Engineer: The target is the molybdenum ABC transporter ATP-binding protein from Alphaproteobacteria.

Target sequence: MTDSATPIADIPFKGRAPIDALLATVVERLRQDGVRVIGFLQEDDSALLGGEVGADACSTMRLRDLAGGGVMGISQDLGRFSEGCRLDSVALTEAAGRLEAALEAGADLLVVNRFGKAEADGSGLRPVIARAIADNIPVLVPVREDYAPAWANFHGGLAASLPAEAEAVLDWCQRAVRPGPQAALSSLSR

Starting minibinder: SRLERFARFARNILADSPALRRRKPPLRIPFRAKEDGRERVYVAVRDDKGDDASFHVVEIRAR

A model of the two together, with the target as the first chain:
């Protein structure tokens, strides 16, 4: 039994699951159907740097702006003991600003590349997720298991969890972006 | 209760978004919930300005 607010879904995943490739597949299919998808996808430029594993993976990570703003580099100097990559504070501010502008321009679906440490701590892209929900824009976000408790605290049981399977995620997105309670909400505005 | 969860979530959303805090009232936040396979729609409505955030939750039933 799933309770959901504005359609909100997470994709729980572990460590090295190929979640970015899954999202890229889903987004491509949605765009072929005319869906206005905004957000960011993580990309790894290691192939452009010779493809060797062993380079600092965070220094090769990029964010692709799904609203057409190109690719933005991400760099986080967390030292050798970091448990993963994060946007630095400047990159996070830029990413958030781009998403706020894209929401103003109109969007059918927000895809956030990760709900991670910054979002769990109350910052990062969390304000954009909150705004999208308030604007009745469906949200899709992968959540690594480490941050599942923080994600649950954020949504209070109001998000659906999807398996990390492209067709299941695509089916959810297609249903979420169709017209629904927006007509009822407009009636209240009057 | 479910309505209290919606109101709490609406307050959390407002707390998380400076952009929403800047909007003029009324602020409306929709919630969808499934019950026995049927979708129900609720809207949390805030009429107050500033920091005195109070949400009232209204159910919108599809016929």
């Amino acid at each position: 039994m799933t309770d959901s607010a504005t359609p909100i879904a997470d994709i729980p995943f572990k460590g090295r699951a190929p979640i970015d490739a899954l999202l890229a597949t889903v987004v491509e299919r949605l765009r072929q159907d005319g869906v206005r998808v905004i957000g960011f996808l993580q990309e790894d430029d290691s192939a452009l740097l010779g493809g060797e594993v062993g380079a600092d993976a965070c220094s090769t990570m990029r964010l692709r702006d799904l609203a057409g703003g190109g690719v933005m580099g991400i760099s986080q100097d967390l030292g050798r003991f970091s448990e993963g990559c994060r946007l630095d504070s400047v990159a996070l501010t830029e990413a958030a600003g781009r998403l706020e502008a894209a929401l103003e321009a109109g969007a059918d679906l927000l895809v956030v590349n990760r709900f991670g440490k910054a979002e769990a701590d109350g910052s990062g892209l969390r304000p954009v997720i909150a705004r999208a929900i308030a604007d009745n824009i469906p949200v899709l976000v992968p959540v690594r298991e480490d941050y599942a408790p923080a994600w649950a605290n954020f949504h209070g049981g109001l998000a659906a969890s999807l398996p990390a399977e492209a067709e299941a995620v695509l089916d959810w997105c297609q249903r979420a972006v169709r017209p629904g309670p927006q007509a009822a909400l407009s009636s209240l505005s009057r | 209760s479910r309505l209290e969860r919606f109101a709490r979530f609406a307050r959390n959303i407002l707390a998380d978004s400076p952009a929403l805090r800047r909007r003029k009232p009324p602020l409306r936040i929709p919630f969808r919930a499934k019950e026995d396979g049927r979708e129900r729609v609720y809207v949390a409505v805030r009429d107050d300005k500033g920091d005195d955030a109070s949400f009232h939750v209204v159910e919108i039933r599809a016929r």

Analyst: Every structure and outcome here comes from computational prediction, with nothing measured in a lab.

Engineer: The first round changes binder Phe9 to Glu in helix 1 and Arg23 to Leu in a loop. What happens?

Analyst: The variant is predicted to bind much more weakly, with no reliable pose. Phe9 lies against a largely hydrophobic target patch including Ile8, Ile133, Phe154 and Leu158, while Arg23 forms a salt bridge with target Asp135. Burying a charge or losing that bridge could each be costly. The starting design remains the parent.

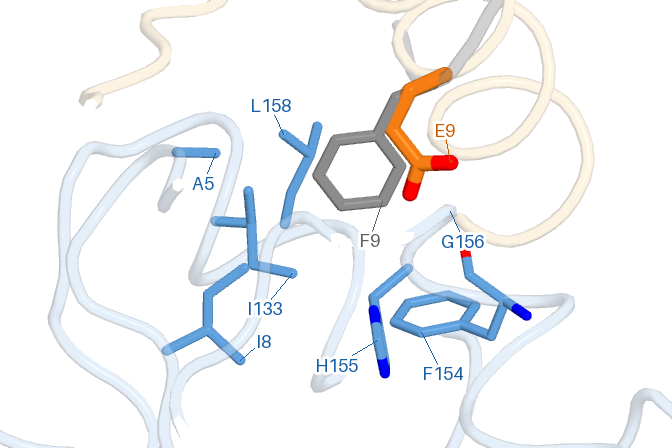
Phe9 to Glu overlaid on the parent's pose near target Ile133, Phe154 and Leu158, with the old side chain gray, the new orange and target residues blue. Dashes in these pictures mark polar contacts in a single prediction; the text goes by what most predictions agree on, which may be fewer bonds.

Engineer: What about Leu20 to Val in helix 2, with Lys34 to Arg in strand 1?

Analyst: Predicted binding is much tighter, and this becomes the parent. Val20 keeps leucine's contacts with target Arg131 and Ala134. At position 34, backbone hydrogen bonding shifts from target Thr2 to Ser4, although the arginine sits near the like-charged target Arg175. Binder Asn12 gains hydrogen bonds to the target backbone at Asn153 and Phe154, and Ser17 meets target Arg131. The binder may be seating better overall, but neither mutation can be credited alone.

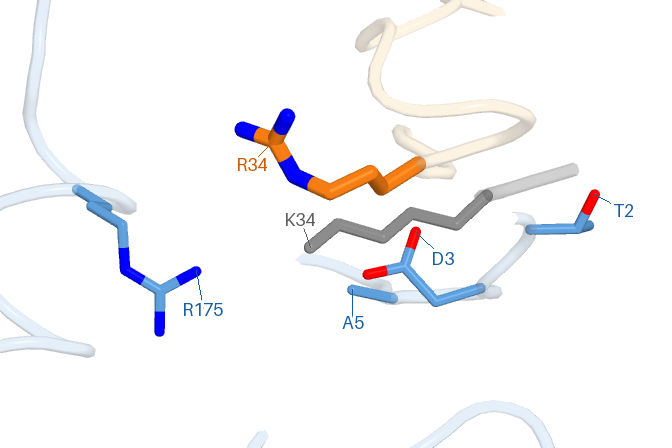
Lys34 to Arg, with target Thr2, Asp3, Ala5 and Arg175.

Engineer: And Asn12 to Ser in helix 1, with Glu39 to Met in strand 2?

Analyst: That pair is expected to bind far more weakly, and its placement is uncertain. Serine may be too short for Asn12's hydrogen bonds to the target backbone. Glu39's contact with target Pro181 could matter too.

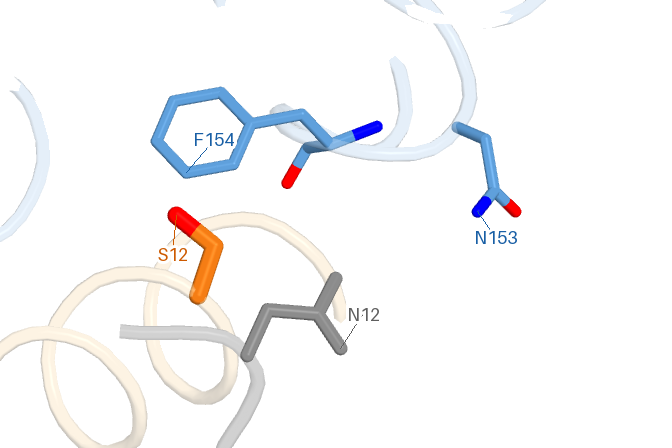
Asn12 to Ser on the parent's pose, with target Asn153 and Phe154.

Engineer: How do Asp16 to Glu in helix 1 and Asp36 to Thr in a loop fare?

Analyst: The model predicts much weaker binding and settles on no pose. Asp16 forms a salt bridge with target Arg126 and touches Phe154, whereas Asp36 has no stable target contact. Glutamate keeps the charge but adds a carbon, so reach may matter, though an effect through the loop remains possible.

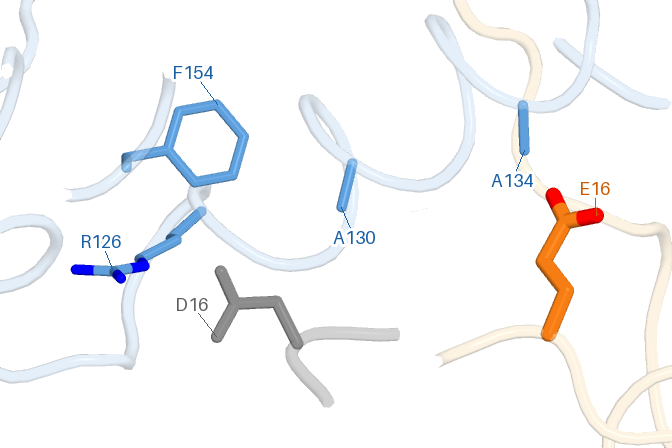
Asp16 to Glu on the parent's pose, with target Arg126 and Phe154.

Engineer: Suppose Phe6 goes to Trp in helix 1, and Asp36 to Glu?

Analyst: Binding is predicted to be far weaker, without a trustworthy arrangement. Phe6 rests on target Leu158, where the larger indole may not fit. Contacts suggest no role for position 36.

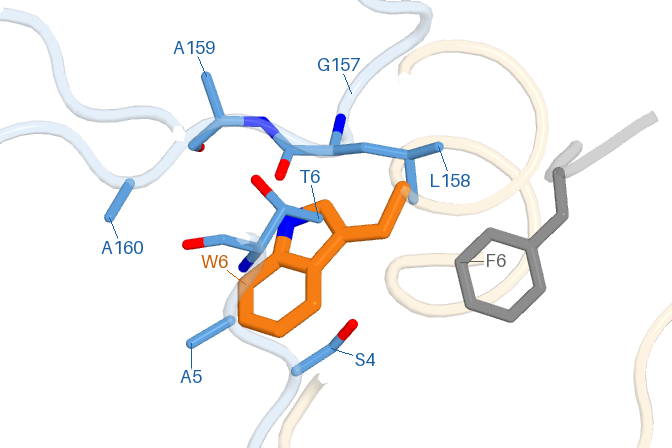
Phe6 to Trp on the parent's pose, with target Thr6 and Leu158.

Engineer: What comes of Phe9 to Leu, with Pro30 to Tyr in strand 1?

Analyst: This design is predicted to bind more tightly and becomes the parent. Leu9 covers less of the target than phenylalanine but keeps Phe154 and Leu158. Pro30 lay against target Asn136 and Leu185. Tyr30 retains Leu185, reaches Leu188 and hydrogen-bonds to Asn136 through its backbone. Unlike proline, tyrosine has a backbone NH to offer, and its ring suits leucines, which may explain part of the gain.

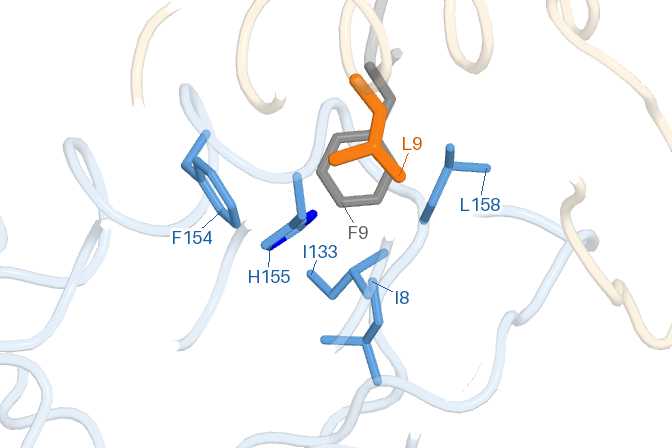
Phe9 to Leu, with target Ile133, Phe154 and Leu158.

Engineer: Next, Ile13 to Met in helix 1 and Tyr30 to Asp?

Analyst: Much weaker binding is predicted, with no dependable pose. Ile13 sits against target Ala130 and Ile133, where flexible methionine may fit less snugly. Aspartate would also replace the ring beside target Leu185 and Leu188 with a charge.

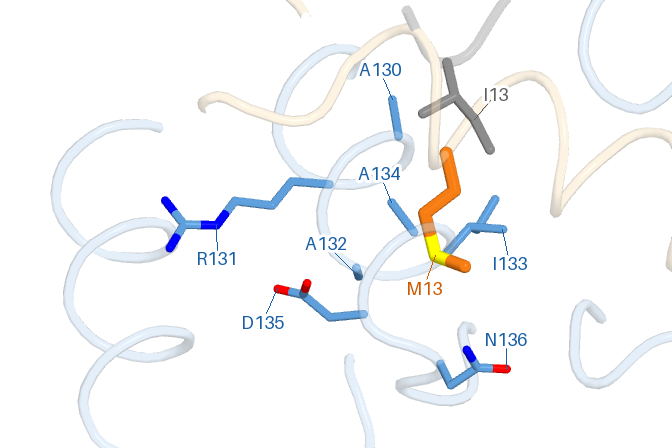
Ile13 to Met on the parent's pose, with target Ala130 and Ile133.

Engineer: And Leu9 to Ile, with Arg32 to Phe in strand 1?

Analyst: The variant is expected to bind far more weakly and cannot be placed reliably. Arg32 touches target Pro7 and Leu185 and hydrogen-bonds to the backbone of Ala176, which a phenyl ring cannot do. Isoleucine's branching near the backbone might also disturb helix 1 against target Phe154 and Leu158.

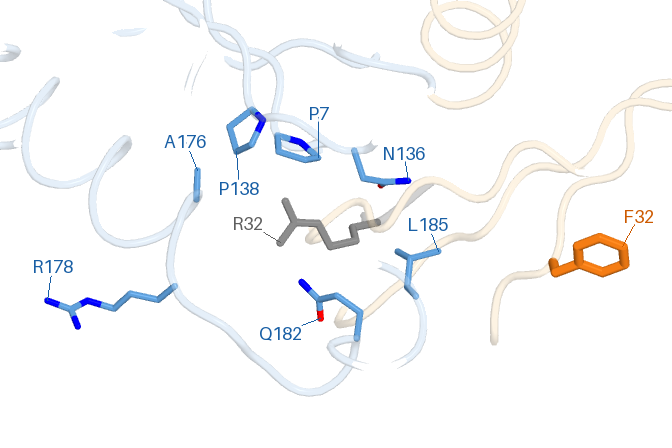
Arg32 to Phe on the parent's pose, with target Pro7, Ala176 and Leu185.

Engineer: What if Tyr30 returns to Pro, while Ala53 goes to Ser in a loop?

Analyst: It is predicted to bind more weakly. Pro30 only grazes target Ile133 and Ala134, giving up tyrosine's hydrogen bond and leucine contacts. Neither residue at position 53 holds a target contact, so Tyr30 probably matters, though it isn't isolated.

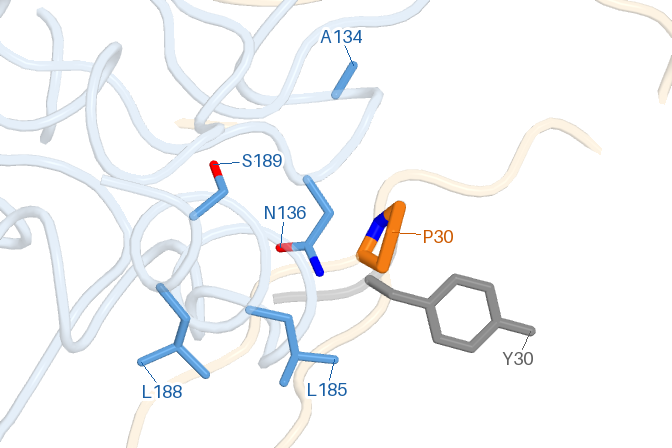
Tyr30 to Pro, with target Asn136, Leu185 and Leu188.

Engineer: How about Asn12 to Tyr, with Pro18 to Ala in helix 2?

Analyst: Predicted binding is weaker. Tyr12 touches target Phe154 and hydrogen-bonds to Asn153, but asparagine's bonds to the backbone are gone. Ala18 loses a faint contact with target Pro127, and binder Tyr30 loses its bond to Asn136. Together with the serine variant, this suggests asparagine's length and amide suit position 12.

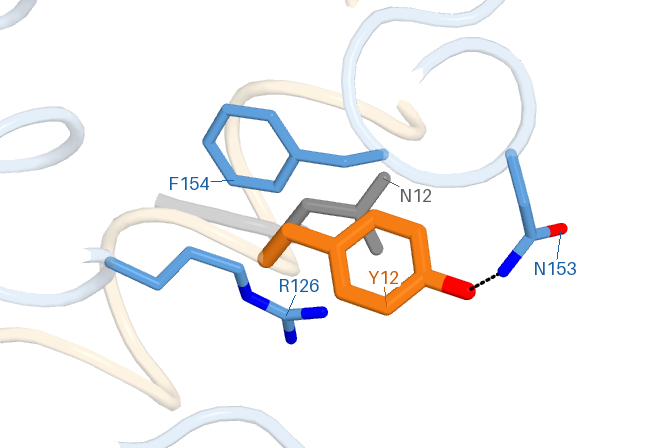
Asn12 to Tyr, with target Arg126, Asn153 and Phe154.

Engineer: Then Ser17 to Pro in a loop and Phe31 to Tyr in strand 1?

Analyst: The prediction is much weaker binding, with an uncertain pose. Ser17 lies against target Arg131, and proline could distort this short link between helices. Phe31 only brushes target Ile133, Asn136 and Leu185, so its contacts explain little.

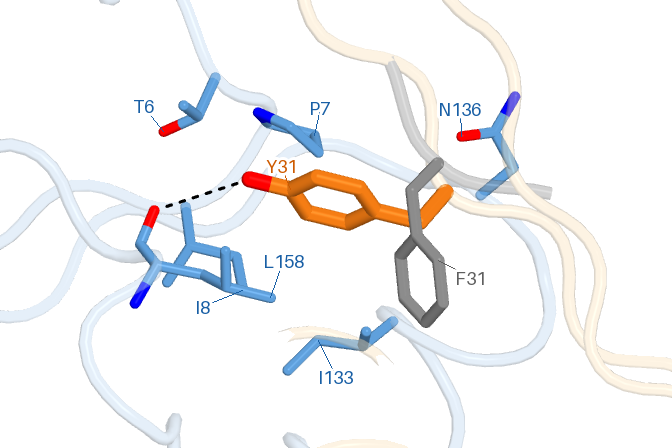
Phe31 to Tyr, with target Ile8, Ile133 and Asn136.

Engineer: What do Phe6 to Asn and, in helix 2, Ala19 to Thr do?

Analyst: They are predicted to make it bind far more weakly, with no clear docking position. Phe6 covers target Thr6 and Leu158, a poor job for small, polar asparagine. Ala19 touches target Arg131, where threonine may crowd.

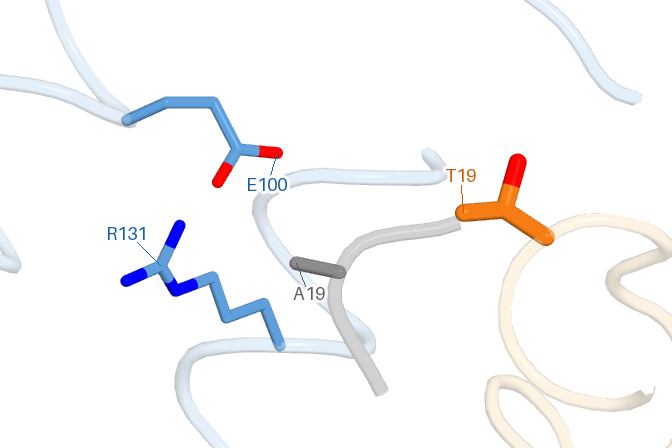
Ala19 to Thr on the parent's pose, with target Glu100 and Arg131.

Engineer: And Ser17 to Ile, with Glu39 to Tyr?

Analyst: Expected binding is much weaker, and no convincing pose emerges. Both side chains grow, one beside target Arg131 and the other beside Pro181, so either could be too bulky.

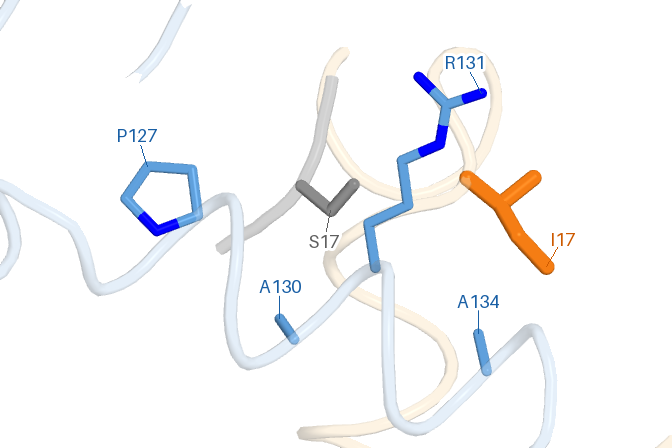
Ser17 to Ile on the parent's pose, with target Pro127 and Arg131.

Engineer: How does Arg5 to Ile in helix 1 go with Leu9 to Tyr?

Analyst: The design is predicted to bind much more weakly, without a settled pose. Arg5 hydrogen-bonds to target Thr2 and touches Gly156 and Leu158, and isoleucine lacks its reach and polar tip. Phenylalanine was tolerated at position 9, so any trouble from tyrosine may come from its hydroxyl.

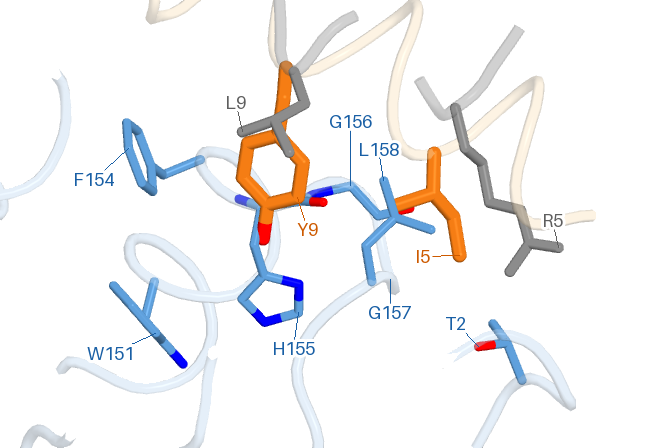
Leu9 to Tyr and Arg5 to Ile on the parent's pose, with target Thr2, Phe154 and Leu158.

Engineer: What about Arg23 to Leu, with Ala33 to Pro in strand 1?

Analyst: Far weaker binding is predicted, and the placement is unreliable. Leucine cannot keep the salt bridge to target Asp135. Ala33 scarcely meets target Ala5 and Thr6, but proline could disrupt the strand.

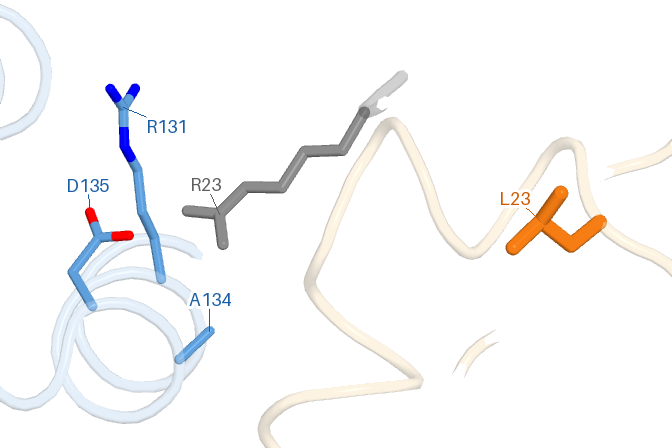
Arg23 to Leu on the parent's pose, with target Arg131 and Asp135.

Engineer: And Val20 to Tyr, with Tyr30 to Ser?

Analyst: This one is expected to bind much more weakly. Where Val20 now only skims target Arg131 and Ala134, Tyr20 hydrogen-bonds to Asp135 and the backbone of Ala134. Ser30 bonds to target Asn136 but loses Leu185 and Leu188, and binder Leu9 leaves target Phe154. The new hydrogen bonds apparently don't make up for the lost hydrophobic packing.

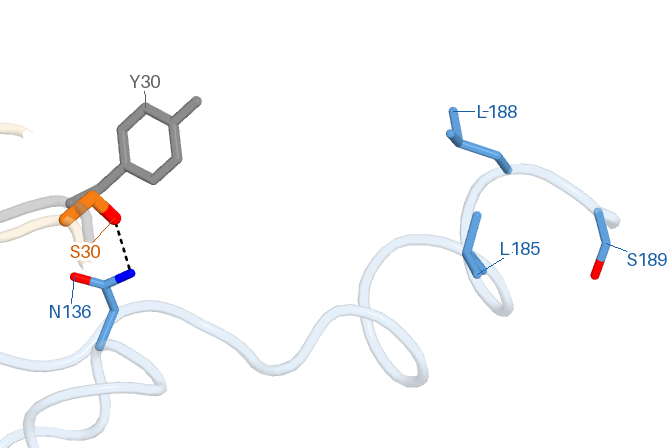
Tyr30 to Ser, with target Asn136, Leu185 and Leu188.

Engineer: What follows from Ser17 to Asp and Arg23 to Tyr?

Analyst: It is predicted to bind far more weakly, with no credible pose. Aspartate might seem a match for target Arg131, and tyrosine removes a positive charge near it. However, the bridge to target Asp135 is forfeited, and position 17 may suit only a small, neutral residue.

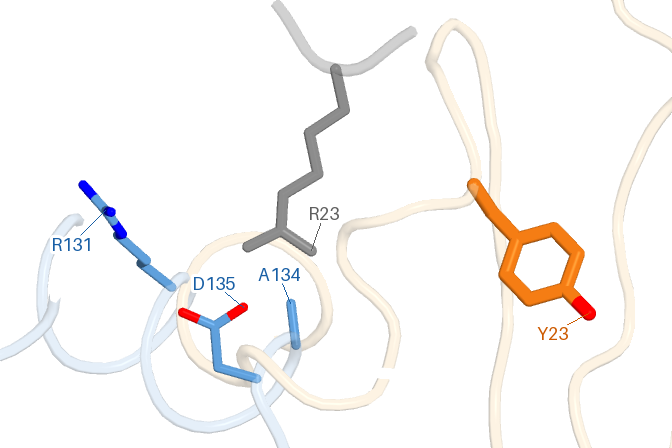
Arg23 to Tyr on the parent's pose, with target Arg131 and Asp135.

Engineer: Which design is best overall?

Analyst: The sixth round's, carrying Phe9 to Leu, Leu20 to Val, Pro30 to Tyr and Lys34 to Arg. It is predicted to bind much more tightly than the start, with a confidently modelled interface.

Final sequence: SRLERFARLARNILADSPAVRRRKPPLRIYFRAREDGRERVYVAVRDDKGDDASFHVVEIRAR

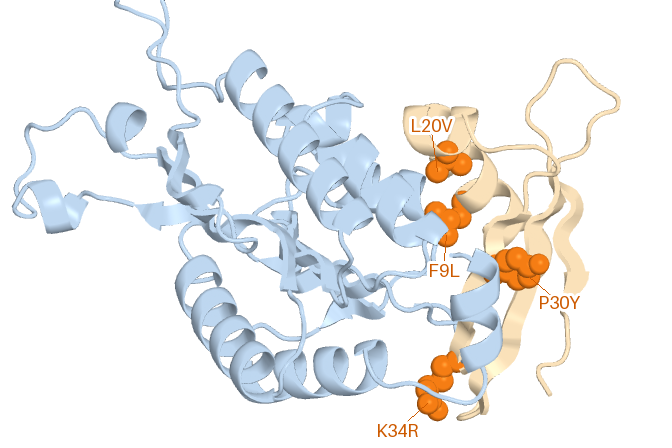
The final complex, with the target pale blue, the binder pale orange and side chains that differ from the start as orange spheres.

Engineer: So what does this target want from a binder?

Analyst: The predictions favor a hydrophobic helix face, with Phe6 and Leu9 against target Leu158 and Phe154, and Ile13 against Ala130 and Ile133. Around it they favor polar side chains of suitable reach: Arg5 to target Thr2, Asn12 to the backbone of Asn153 and Phe154, Asp16 to Arg126, and Arg23 to Asp135. On the strand, they favor an aromatic at position 30 over target Leu185 and Leu188, Arg32 reaching Ala176, and backbone pairing from Arg34 to the target's N-terminal stretch.

Since mutations came in pairs, each preference is an inference. The predictions argue against polar groups at binder positions 6 and 9, bulk at 17 and 19 beside target Arg131, proline at 17, 30 or 33, and giving up either salt bridge or the ring at position 30.